Reading a nanobody interface on mouse SSC5D

An arginine stands out from a loop of glycines, alanines and prolines in the SRCR domain of mouse SSC5D, a soluble scavenger receptor cysteine-rich domain-containing protein. This loop, a hydrophobic patch and several acidic residues form the site for the nanobody studied here. All structures and changes in binding described below are computed, and none is measured.

Target sequence: LRLVSGPHGCAGRLEVWHGGRWGTVCDDGWDLRDAAVACRELGCGGALAAPGGARFGPGEGPVWMDDVGCGGGEEALRDCPRSPWGRSNCDHTEDAGLVCT

Starting nanobody: QVQLVESGGGLVQPGGSLRLSCVASGFTSEFDLYYVMGWFRQAPGKEREGLSRISGYDGEYTSYSDSVKGRFTISRDNAKNTVYLQMNSLKPEDTAVYYCARLEGSKLRTRNADYWGQGTQVTVSS

Modelled complex:
Amino acid sequence: LRLVSGPHGCAGRLEVWHGGRWGTVCDDGWDLRDAAVACRELGCGGALAAPGGARFGPGEGPVWMDDVGCGGGEEALRDCPRSPWGRSNCDHTEDAGLVCT
Amino acid sequence: QVQLVESGGGLVQPGGSLRLSCVASGFTSEFDLYYVMGWFRQAPGKEREGLSRISGYDGEYTSYSDSVKGRFTISRDNAKNTVYLQMNSLKPEDTAVYYCARLEGSKLRTRNADYWGQGTQVTVSS
């Protein structure tokens, strides 16, 4: 995981490394439980917000994850339920962001 | 607690214009303003339908339903925590209660809204 275009290293657009490329996460279904998993995986503590709508700007490349449905206790975002990798009806104006503590 | 308050509704003749406002309050952190905002409406006897949404840092990403595209414009003033809906070329079929909502995603679905305003009535009649 990485955070891009944010005010600091624990806030920004969430990007996922998959298939040898960085890609984005769609904001559909993106909530604080999902953000908590991602913040913890990044070593950024807990989640303060799960912004959508490209709050931190649109990304590029594939939309790797959609309909992410973490319970909140997962150790990595890739372990959460989701649509198949790269299957999404979203564009980059729907990119998810992350704000950690 | 988050509150959304709509205003600007009223009675208008066909072909007229109205500008709705939605003021957001009760946010406990600057990050509560990072969510997507949208406008919905509900006509008597119909389901609530999505009309428009706005997102992005400066409100630069917008979307409209086919029924209002070209007639309605959504905009946002971050300094005032306010979202607007400019409604032009109003028709009798635009008569409804108009709601603003905070969305947990960019899709205009009622199930994506986690906060609703109380609504403002718009009536288009000669």

Numbering is sequential along each chain, and mutations are always in the binder. Initially, CDR1 lays F31 and Y34 around the target's V99, CDR2 follows the loop that carries the target's R55, and CDR3 meets the target's D27, D28 and E94. Each step alters the running best, which at first is this starting design.

What happens with F31L+S55N, which changes both CDR1 and CDR2?

Prediction: The variant scores below the start. F31 rests against the target's L48 and V99, while S55 hydrogen-bonds to the backbone of the target's G53. Leucine gives up the aromatic ring and asparagine needs more room than serine. Either could be responsible, and the variant has no reliable pose to inspect.

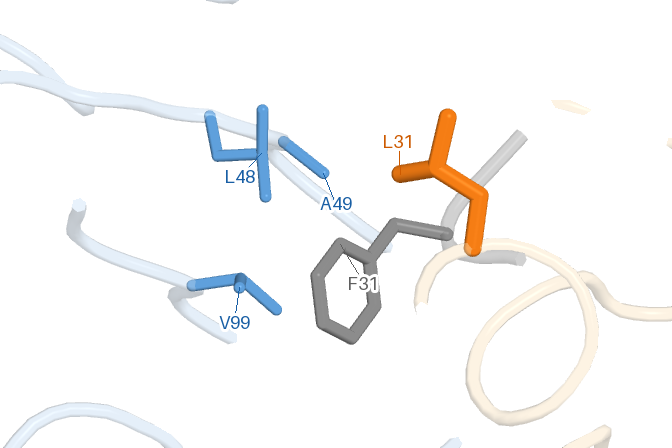
F31L beside the target's L48, A49 and V99, with the old side chain gray, the new one orange and target residues blue. These views use one predicted model apiece and draw its polar contacts as dashes; some don't hold up in repeat predictions, and the text doesn't count them.

How does F31P fare on its own?

Prediction: It is predicted to be harmful. Proline offers the target's L48 and V99 less surface than phenylalanine and also restricts the backbone. Lost packing or a reshaped CDR1 is plausible, though the new contacts are uncertain.

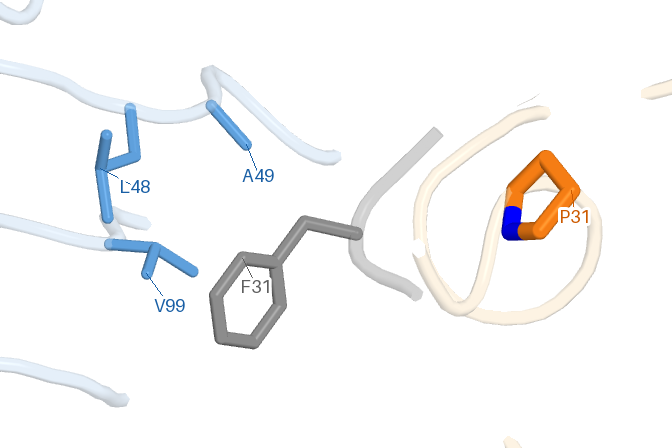
F31P laid onto the earlier design's pose, near the target's L48, A49 and V99.

What follows from the more polar side chains of V36T+Y61N?

Prediction: The pair underperforms in silico. V36 touches the target's G52, and Y61 lies against its A54, P58 and T93. Threonine swaps a methyl for a hydroxyl, while asparagine cannot cover the area of a ring. Either may weaken packing, but the variant cannot be placed with confidence.

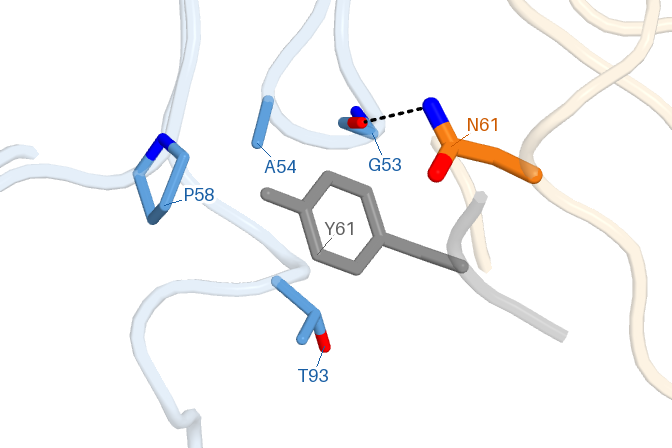
Y61N with the target's G53, A54, P58 and T93.

What does R53S+Y61E do in CDR2?

Prediction: It scores far below the start. The binder's R53 hydrogen-bonds to the target's T93, which Y61 also touches. Serine is probably too short to keep that bond, and glutamate brings negative charge toward a region that includes the target's E94. No dependable pose emerges, and the two effects cannot be separated.

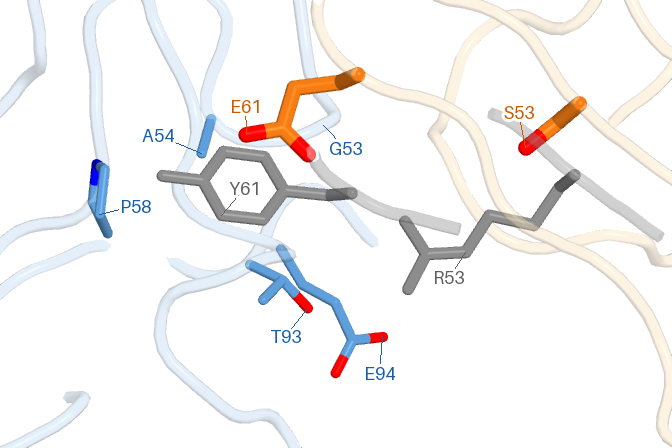
R53S+Y61E with the target's G53, A54, P58, T93 and E94.

How does the design respond to Y34F+G105K?

Prediction: The combination is predicted to be harmful. Y34 nestles among the target's P51, R55, F56 and V99, whereas G105 in CDR3 only grazes the target's D27. Phenylalanine keeps the ring without its hydroxyl, and lysine adds bulk and charge at a flexible position. With the new arrangement unresolved, neither can be singled out.

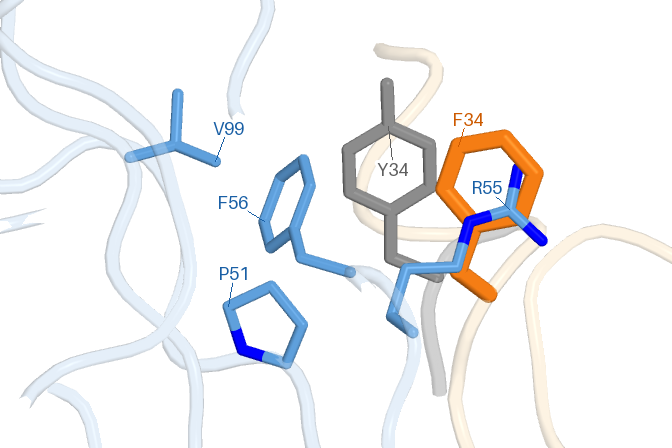
Y34F laid onto the earlier design's pose, among the target's P51, R55, F56 and V99.

What about F31A+K107H?

Prediction: This variant scores below the start. Alanine removes the ring that meets the target's L48 and V99. Histidine, shorter than lysine and mostly neutral, is unlikely to preserve K107's salt bridge to the target's E94. Both costs are inferred, since the modelled pose is unreliable.

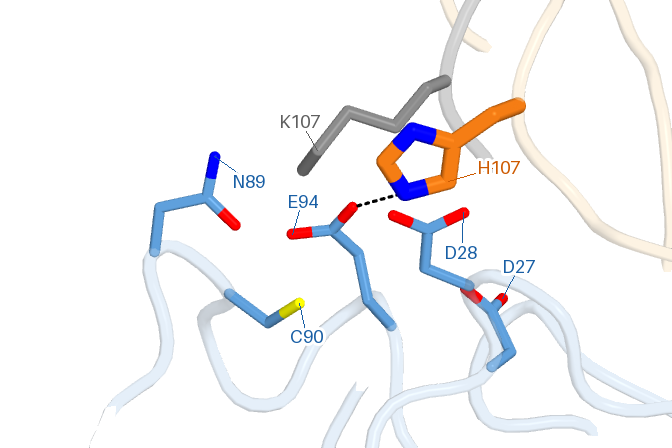
K107H with the target's D27, D28, N89, C90 and E94.

What if both CDR1 rings around the target's V99 change, as in F31V+Y34F?

Prediction: The design underperforms in silico. Valine has less reach toward the target's L48 and V99, and position 34 loses its hydroxyl beside the target's loop. No clear binding geometry results. Y34F has now appeared in two lower-scoring pairs, but neither reveals its own effect.

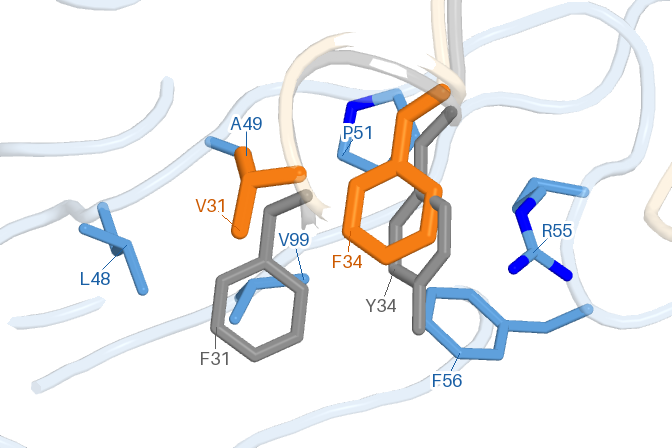
F31V+Y34F with the target's L48, A49, P51, R55, F56 and V99.

What comes of shortening an acidic CDR3 side chain with E104D?

Prediction: It is predicted to be harmful, so the start remains the running best. E104 only brushes the target's D27 and W30, and aspartate keeps its charge. The variant has no trustworthy pose, and such faint contacts do not explain the result.

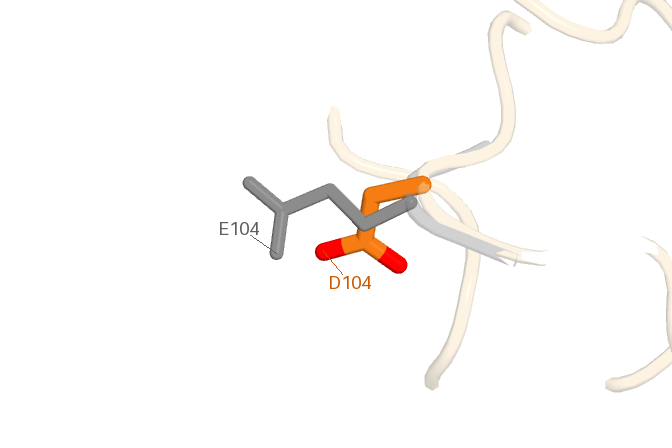
E104D, with no target residue close enough to be drawn.

What does adding a hydroxyl through F31Y do?

Prediction: It scores far above the start and becomes the running best. Y31 retains the contacts with the target's L48 and V99 and adds A49. Elsewhere, the binder's Y35 now meets the target's P51 and its Y57 meets the target's R55, while S106 stops packing against the target's E94. Tyrosine may settle CDR1 in a way that seats neighbouring rings, although no hydrogen bond from the new hydroxyl is seen.

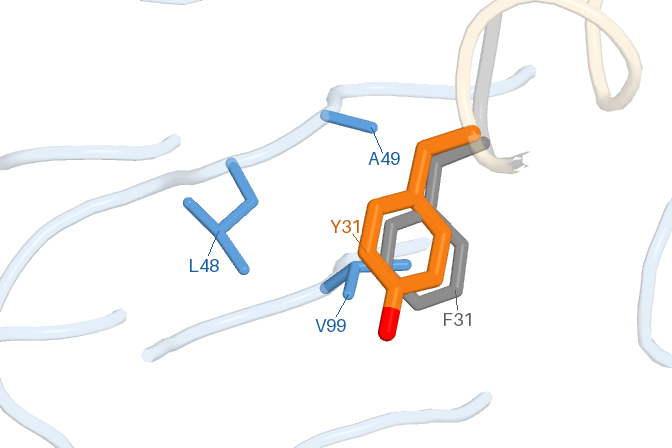
F31Y with the target's L48, A49 and V99.

With Y31 carried forward, how does Y57D fare in CDR2?

Prediction: It is predicted to be harmless, scoring about level with the running best, and is not kept. Aspartate still lies against the target's R55 and adds a salt bridge to it, but the backbone hydrogen bond between the binder's G56 and the target's G53 disappears. The bridge may merely offset other costs, such as stripping water from charged groups.

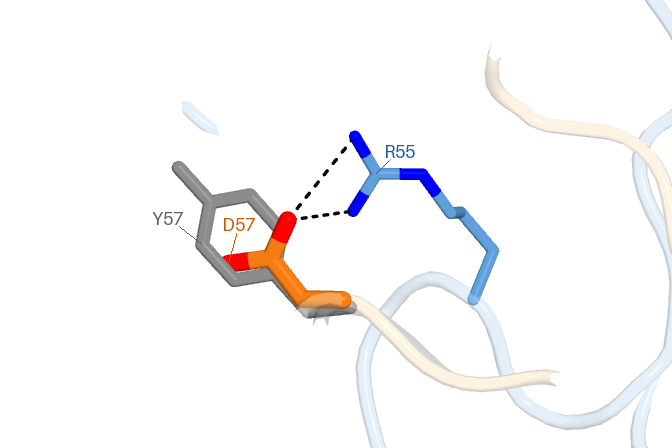
Y57D beside the target's R55.

What happens when Y35V puts a small branched side chain in CDR1?

Prediction: The variant scores far below the running best. Y35 covers the target's A49, A50 and P51 and hydrogen-bonds to the backbone of A50. Valine has neither the reach nor the hydroxyl for this, which probably explains why no convincing pose is found.

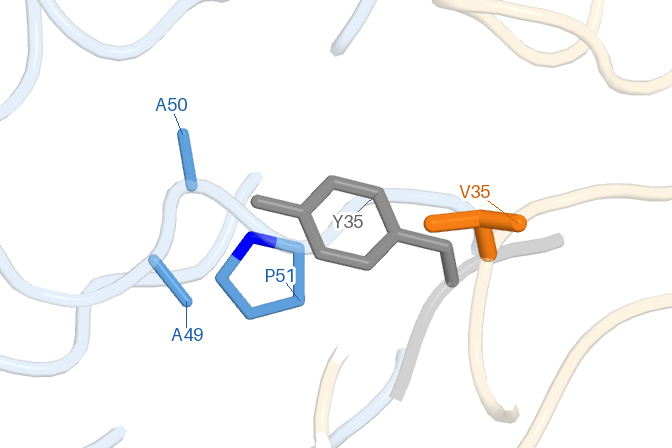
Y35V with the target's A49, A50 and P51.

What does L33R+Y57P do near the target's arginine?

Prediction: It outperforms the running best in silico, and both mutations are carried forward. Position 33 only skims the target's R55 before and after, and proline rests against R55 as tyrosine did. The binder's G56 again loses its backbone bond to the target's G53, so that bond appears dispensable. The contacts do not explain the gain, and neither mutation can be credited alone.

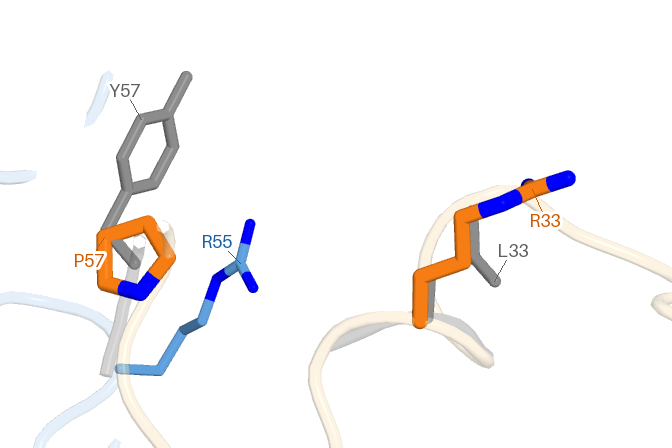
L33R+Y57P beside the target's R55.

How does this design take R109N in CDR3?

Prediction: The mutation is predicted to be very harmful. R109 forms a salt bridge with the target's D28, whereas the shorter, neutral asparagine makes no lasting contact. S106 regains its packing against the target's E94, but that seems a poor exchange for the charge pair.

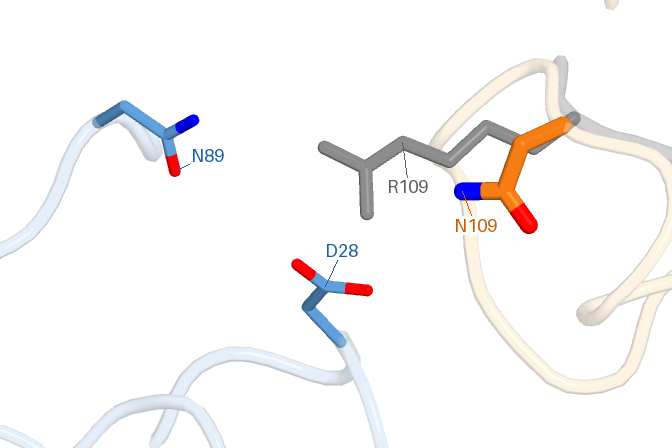
R109N with the target's D28 and N89.

What does trimming a side chain to a methyl with Y35A do?

Prediction: It underperforms in silico by a wide margin. Alanine cannot span the target's A49 to P51 or supply a side-chain hydrogen bond to the target's A50, and the pose becomes uncertain. Since valine fares similarly, the likely cause is the missing tyrosine, more than the shape of its replacement.

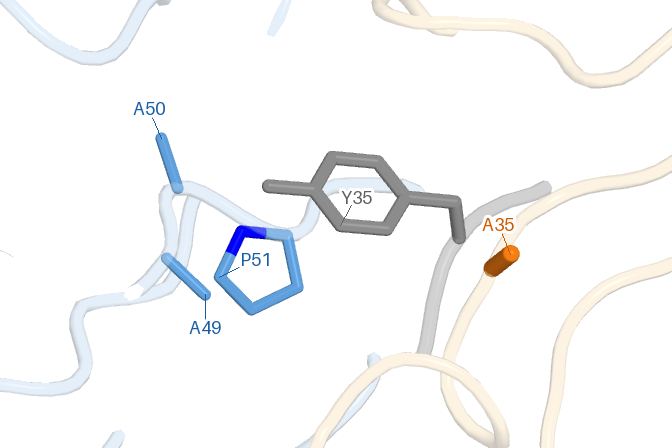
Y35A laid onto the earlier design's pose, with the target's A49, A50 and P51.

What about a longer polar side chain in CDR2, with S55Q?

Prediction: It scores far below the running best. The binder's S55 sits against the target's G53 and bonds to its backbone. Glutamine can also form hydrogen bonds, but is probably too large for so close an approach. No firm pose confirms this, though it agrees with the earlier step that included S55N.

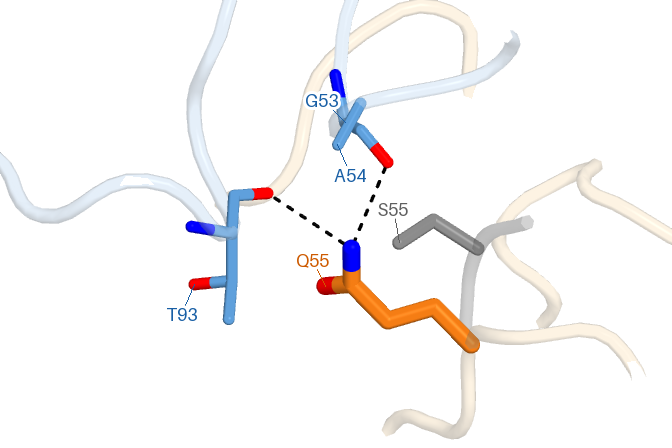
S55Q with the target's G53, A54 and T93.

What results from reversing a CDR3 charge with E104K?

Prediction: It is predicted to be helpful and gives the new running best. In the preceding design E104 has no persistent contact, while K104 lightly touches the target's D27, W30, A50 and G52. S106 regains packing against the target's E94, and K107 adds a hydrogen bond to the backbone of the target's N89. A positive charge probably suits this acidic neighbourhood better, a benefit that E104D could not offer.

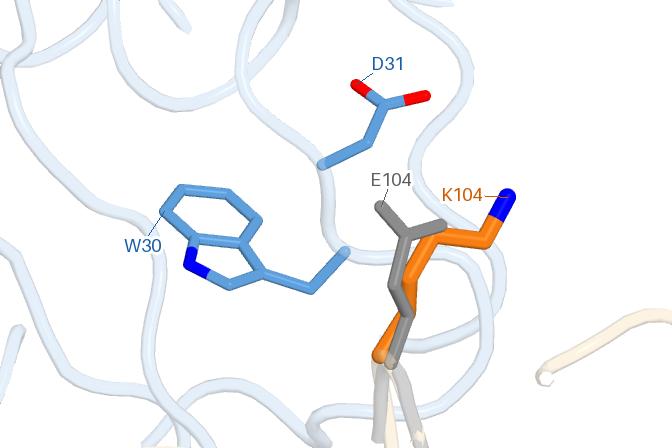
E104K with the target's W30 and D31.

The best design overall is F31Y+L33R+Y57P+E104K, which scores far above the start and has a confidently predicted interface.

Final nanobody: QVQLVESGGGLVQPGGSLRLSCVASGFTSEYDRYYVMGWFRQAPGKEREGLSRISGPDGEYTSYSDSVKGRFTISRDNAKNTVYLQMNSLKPEDTAVYYCARLKGSKLRTRNADYWGQGTQVTVSS

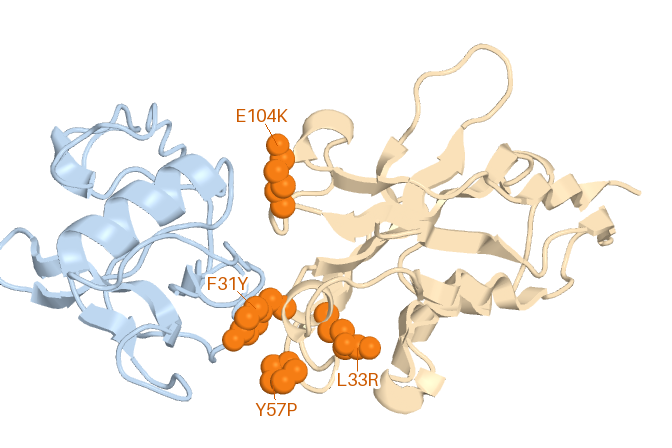
The whole final complex, with the target pale blue, the binder pale orange and the side chains that differ from the start as orange spheres.

The predictions favor an aromatic CDR1 against this target. Tyrosine at binder position 31 covers the target's L48, A49 and V99, and tyrosine at 35 combines packing with a bond to the target's A50 backbone. Both are supported by single mutations. The binder's Y34, V36, R53 and Y61 also make contacts that seem worth preserving, though they are changed only in pairs.

In CDR2, the predictions favor a small hydrogen-bonding serine at 55 against the target's G53, while position 57 accepts varied side chains beside the target's R55. In CDR3 they favor positive charge: arginine at 109 for the target's D28, lysine at 104 near its D27 and, less certainly, lysine at 107 for its E94, with the binder's S106 bonding to D27. They argue against removing the rings at binder positions 31 and 35, enlarging 55, keeping an acid at 104 or giving up the salt bridge at 109.